# A nanobody against bacterial peptidyl-tRNA hydrolase

This site on bacterial peptidyl-tRNA hydrolase mixes exposed hydrophobic side chains with acids, lysines and amides, spread over helix, strand and loop. A binder has to cover the greasy surface while accommodating the polar groups beside it. All structures and binding outcomes here come from computational prediction, and none has been measured.

Target sequence: MSKLITITRQDLPIGYQIAQCCHSVADFAYYQPELFKYWRENSNYKICLSVKDEQSLIKLHKKLIDKGAQVVAFIEPDLQNQMTAITFYGTPEYQKVTSYLPLAGKQLNHNIL

Starting nanobody: QVQLQESGGGLVQAGGSLRLSCAGSGRLSDLAQLAWFRQAPGKEREFVSSIFVLVDLLVYRDSVKGRFTIARDNAANAVYLQMNSLKPEDTAVYYCAARDLDKKYDYWGQGTQVTVSS

Structure prediction before any mutation:
């Protein structure tokens, strides 16, 4: 079952994680409107996952694009234009890359400054 | 330590083009993000464009999207900003900047003046 998958960062406060996921989904809808419509009309399954930090997010982004996924990233101006979330249409193939990740809303004991 | 040096600024008529270059003393391909910022007199410095090195993700300020193109050349150890369809409001000092992962922009050039006349 295909899902719309969003990945954010555990080194962000939880409220910030929620906002970044929303921004990333909005950007996906804007830049990938055909895929967004297809997803919405067929599966409509959504999952928000998380990785430790920006380095982990960028590496995951590269792994997904190298496999052919159309990944849309949100770049946060208020965090020095860092990448804070990515969204992609998660076919079963792409889900193998992300299935081990924890859900979003997990926060590290130590936030990045 | 990375040192950055901009070049290519100058005076140009509205509608014209300029290409800015930024050379690095250290390997730019080892950095996380390479960027251009600009600052007009009396205004705060603002983001113009960047590239995430690992994924080649290009980011543009909305007001320059479609007119400016950022690119990098690993062989020349440089990053470029192609500026087309220039407008008087693009007049500013343009800065090359770079950051490593999980850090702010710690590396800055001295800036190059771009002046767009009516």

Residues are numbered sequentially along each chain, without an antibody numbering scheme. Each variant is built on the best design so far and compared with it.

## CDR2 against helix and strand

As a result of V59->L in CDR2, much predicted affinity is lost. The binder's V59 rests on target strand residue I75, whereas the variant cannot be placed with confidence. Leucine is also hydrophobic, so the problem may be its extra bulk.

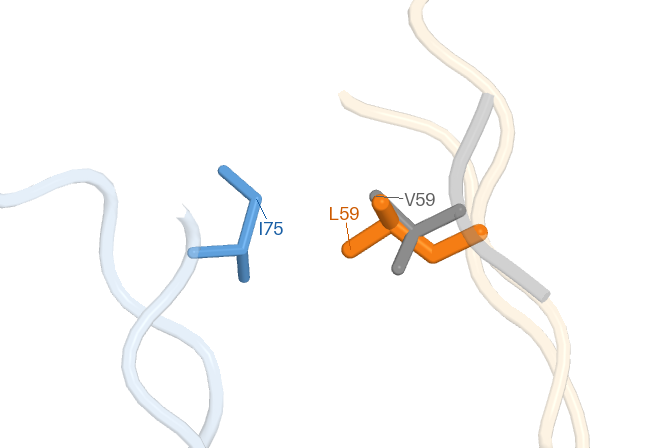
V59->L beside target I75, with the old side chain gray, the new one orange and target residues blue. These views use one predicted model apiece and draw its polar contacts as dashes; the text counts only contacts that most of the models share.

After V55->H, modelled affinity is about level with the best design so far, still the starting nanobody. Valine lies against target H61, K62 and I65; histidine keeps K62, gives up I65 and hydrogen-bonds to H61. The binder's L57 also shifts from I75 to H61. These exchanges seem to cancel, and valine stays.

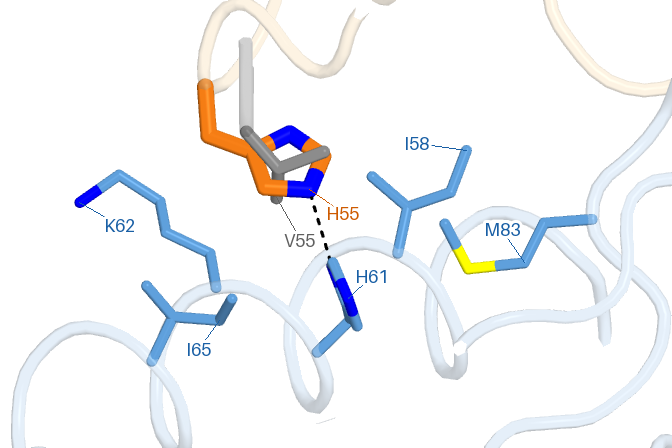
V55->H with target I58, H61, K62, I65 and M83.

L54->E renders the binder far less potent in the prediction. This CDR2 leucine covers I58, K59 and K62 on the target helix, and the variant has no reliable pose. Glutamate might pair with those lysines, but their carbon stems and I58 probably suit a nonpolar partner better.

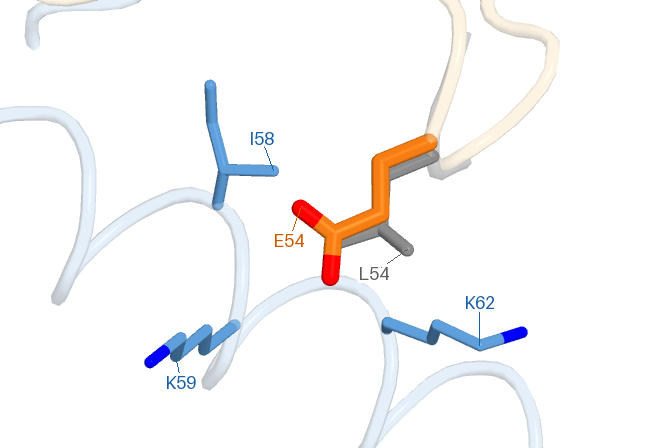
L54->E with target I58, K59 and K62.

## The loops around the polar rim

The binder is changed by Q33->T in CDR1 with D102->L and K103->R in CDR3, and predicted binding is impaired. Originally Q33 hydrogen-bonds to the backbone of target N81, D102 sits near target acids, and K103 grazes Q80 and Q82. With the new pose uncertain, no single substitution can be blamed.

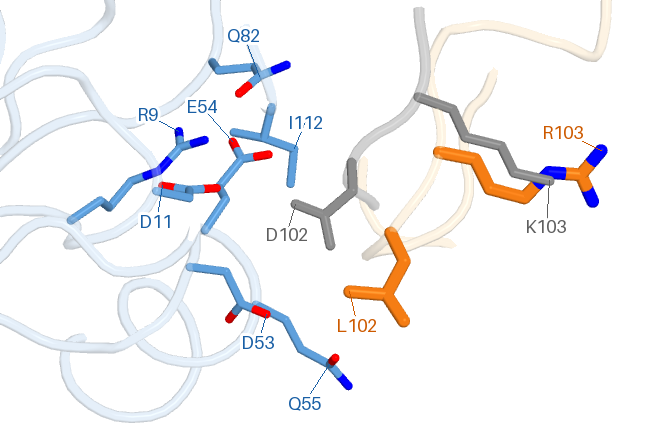
D102->L and K103->R near target R9, D11, D53, E54, Q55, Q82 and I112.

With V55->I, computed affinity falls sharply. Valine's contacts with target H61, K62 and I65 give way to no dependable arrangement. Since the larger histidine is tolerated, shape may matter more than size, though the contacts do not settle this.

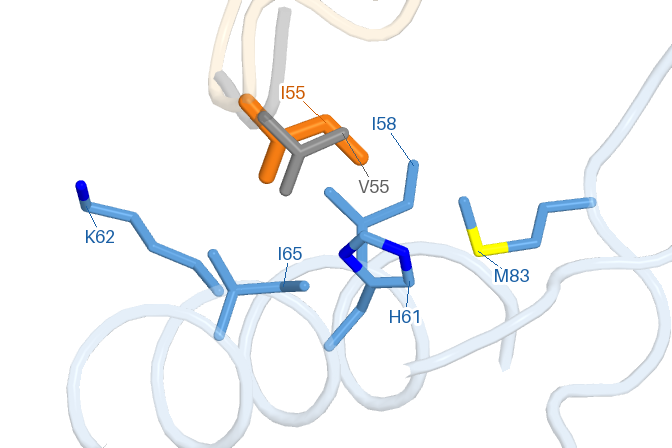
V55->I with target I58, H61, K62, I65 and M83.

After Q33->H, the binder shows a large loss in predicted affinity. Glutamine reaches the backbone of target N81, while the histidine variant has no convincing pose. A rigid ring may fit poorly where a flexible amide sits.

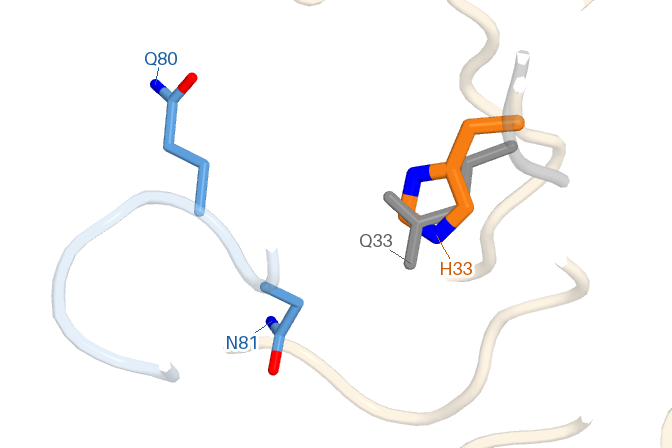
Q33->H beside target Q80 and N81.

R99->T in CDR3 makes the binder less potent in the model. Arginine forms a salt bridge with target E54 and leans on Q82. The variant's placement is uncertain, but threonine is probably too short to reach the acid.

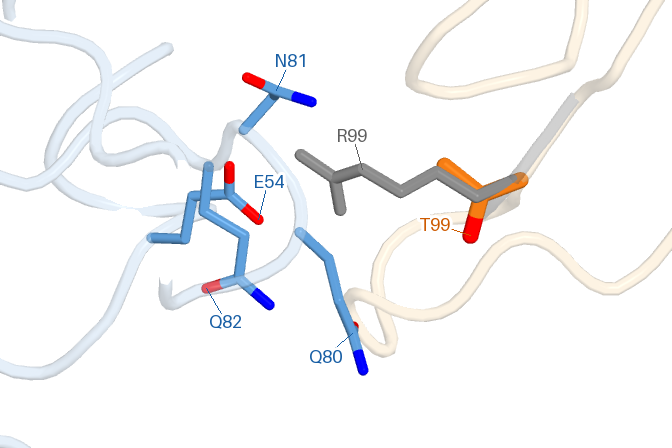
R99->T with target E54, Q80, N81 and Q82, the variant laid onto the earlier design's pose.

The substitution D102->S brings an enhancement of predicted binding. Aspartate lies near three like charges on the target: D11, D53 and E54. Serine makes no steady contact, and the binder's R99 loses its contact with Q82, so the gain likely comes from relieved repulsion. S102 is carried forward.

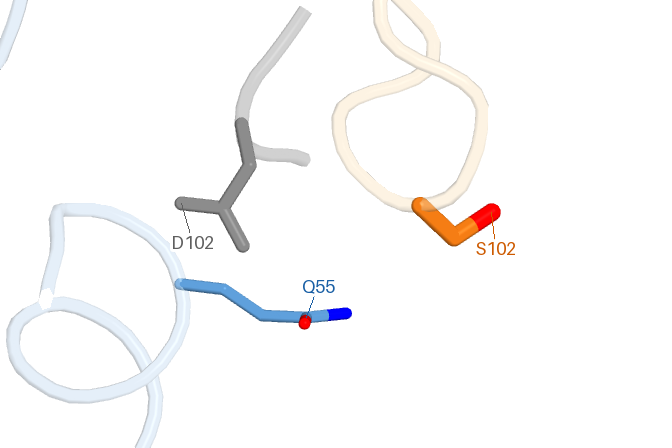
D102->S near target Q55, with the old binder laid onto the new pose.

## Contacts with I75 and I58

As a result of V59->I, predicted affinity drops steeply. Valine packs against target I75, and isoleucine leaves the pose unresolved. It retains valine's branching yet fares as leucine does, suggesting little room for another carbon.

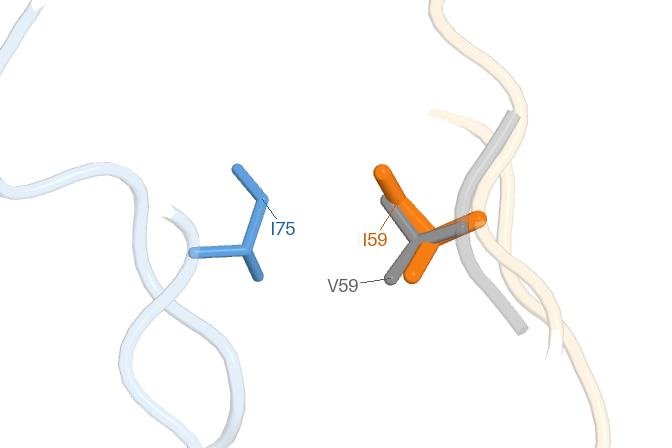
V59->I beside target I75.

After A32->L, Q33->V and K103->D, the binder gains computed affinity over the best design so far. Leucine reaches target I58, where alanine has no steady contact. V33 gives up the hydrogen bond to N81, D103 brushes Q80 and Q82 where lysine no longer holds a contact, and the binder's L101 loses a contact with E54. Added hydrophobic cover is a plausible cause, although no substitution is isolated. All three are kept, so the bond from Q33 is dispensable in this combination.

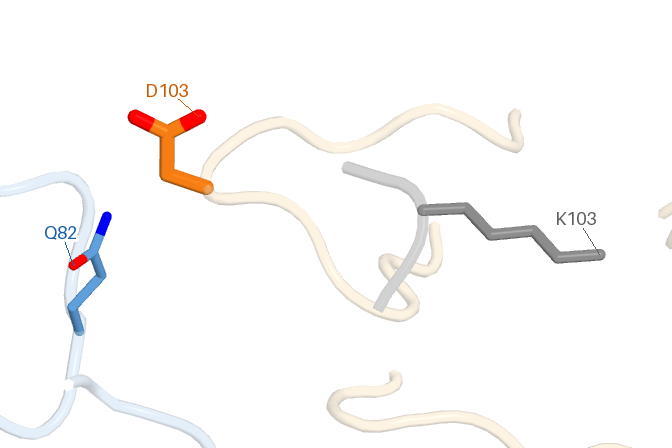
K103->D beside target Q82, with the old binder laid onto the new pose.

Together, L32->I, L54->N and V55->L render the binder much less potent in the prediction. The original residues cover the target helix from I58 to I65, and the variant has no trustworthy pose. A polar residue at binder position 54 recalls the glutamate result, but any of the three could contribute.

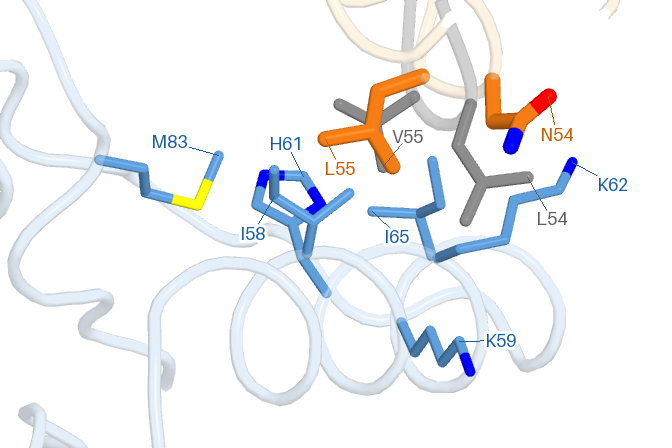
V55->L and L54->N with target I58, K59, H61, K62, I65 and M83.

The binder is changed by L32->I, L54->W and V55->H, and modelled binding is severely impaired. The same helix contacts are at stake, and again no pose is secure. H55 is tolerated alone in the starting design, so suspicion falls more on the bulky tryptophan or the reshaped position 32.

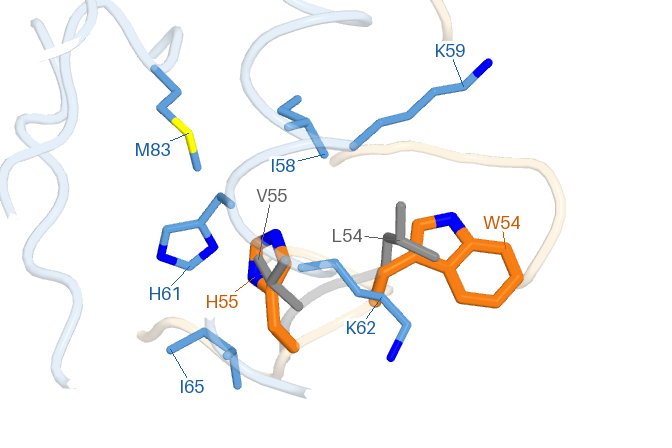
V55->H and L54->W with target I58, K59, H61, K62, I65 and M83.

## CDR3 beside E54 and Q80

With R99->Y, predicted affinity is neither gained nor lost. Tyrosine replaces the salt bridge to target E54 with a hydrogen bond and packing against that residue, while the binder's L54 loses contact with K62. Set beside threonine, this suggests that reaching E54 with a donor matters more than charge. Arginine stays.

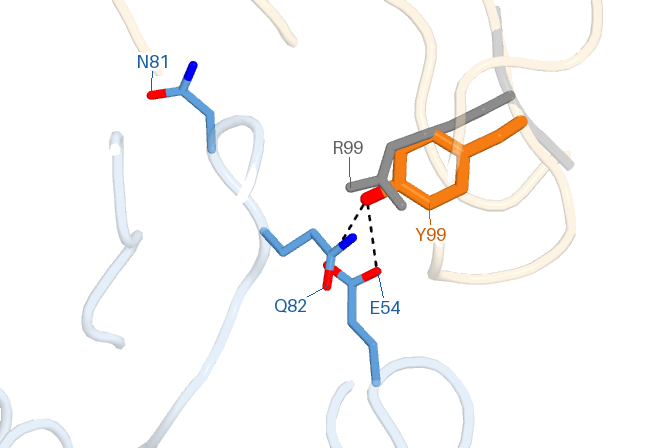
R99->Y with target E54, N81 and Q82.

After K104->V, computed affinity is roughly unchanged. Lysine by now only skims target Q80, and valine has no lasting contact, so the position appears to contribute little. Lysine is retained.

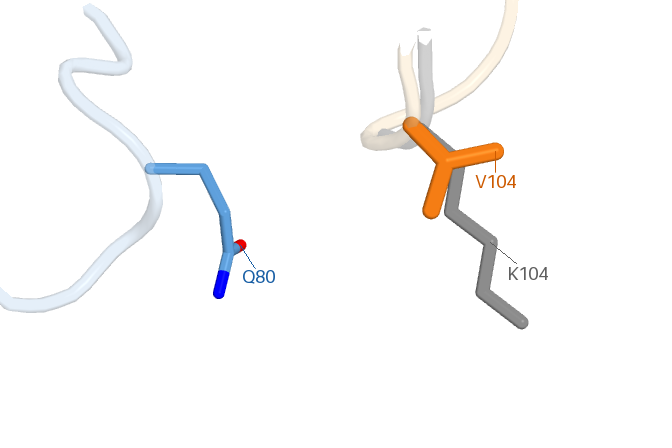
K104->V beside target Q80.

## CDR2 and the target strands

L58->P renders the binder more potent in the prediction. Neither residue contacts the target steadily, but the binder's V59 gains N81 and L101 settles against Q55, while L57 loses its packing on I75. Proline restricts the backbone and may act indirectly by positioning CDR2. P58 is carried forward.

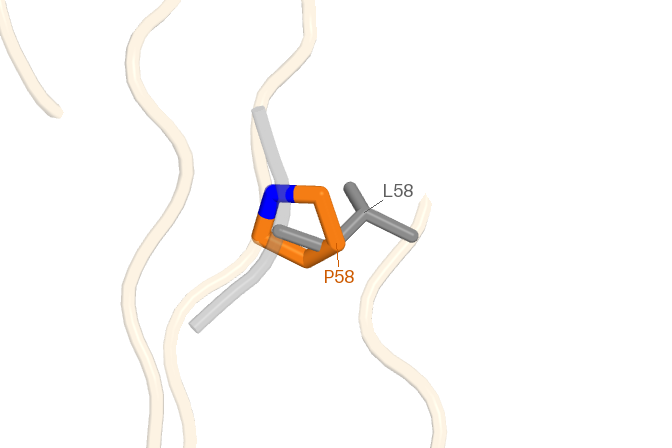
L58->P, with no target residue close enough to be drawn.

The binder is changed by F52->Y, L57->F and R99->K, and a large impairment of binding is predicted. Beforehand, F52 nestles among target I58, I75, Q82 and M83, L57 lightly touches A73, I75 and M83, and R99 pairs with E54. The variant cannot be confidently placed. A hydroxyl in a largely nonpolar spot, crowding by the new ring and lysine's shorter reach are all possible causes.

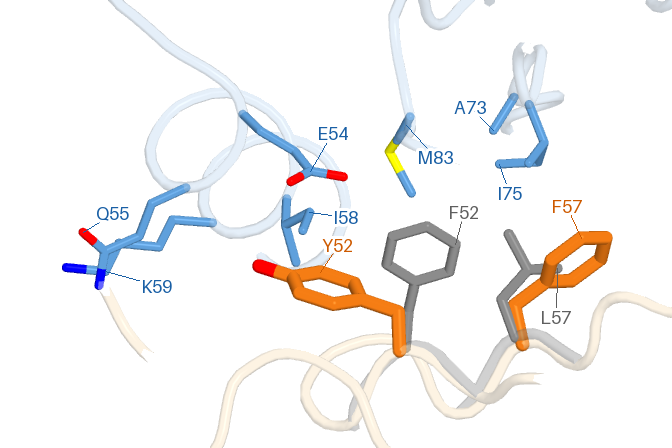
F52->Y and L57->F with target E54, Q55, I58, K59, A73, I75 and M83, the variant laid onto the earlier design's pose.

## What the target wants

The best design overall carries A32->L, Q33->V, L58->P, D102->S and K103->D. It is predicted to bind far better than the starting nanobody, with a confidently modelled interface.

Final sequence: QVQLQESGGGLVQAGGSLRLSCAGSGRLSDLLVLAWFRQAPGKEREFVSSIFVLVDLPVYRDSVKGRFTIARDNAANAVYLQMNSLKPEDTAVYYCAARDLSDKYDYWGQGTQVTVSS

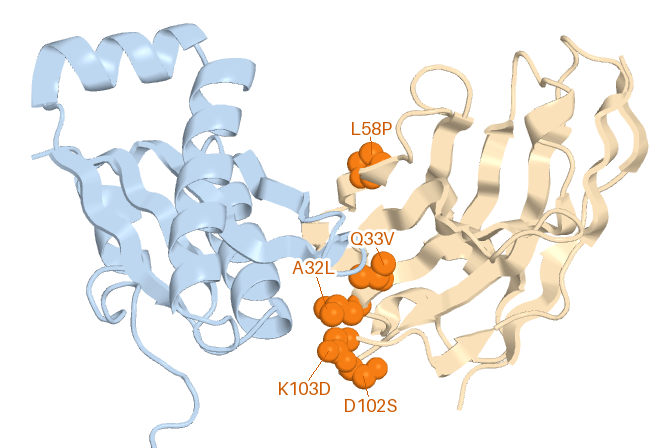
The final complex, with the target pale blue, the binder pale orange and side chains that differ from the start as orange spheres.

The predictions favor closely fitted hydrophobic cover of target I58 and I75. On the binder, F52 spans both, L32 and L54 lie along the helix, V55 meets H61 and K62, and V59 meets I75 and N81. Framework F47 on N81 and L101 on Q55 complete the packing. They also favor a long hydrogen-bond donor at position 99 facing target E54, a small neutral residue at 102 and proline at 58.

The models argue against an acid at binder position 54 or 102, histidine at 33 and a short side chain at 99. Even conservative swaps need care: isoleucine at 55 and either leucine or isoleucine at 59 each carry a large predicted cost.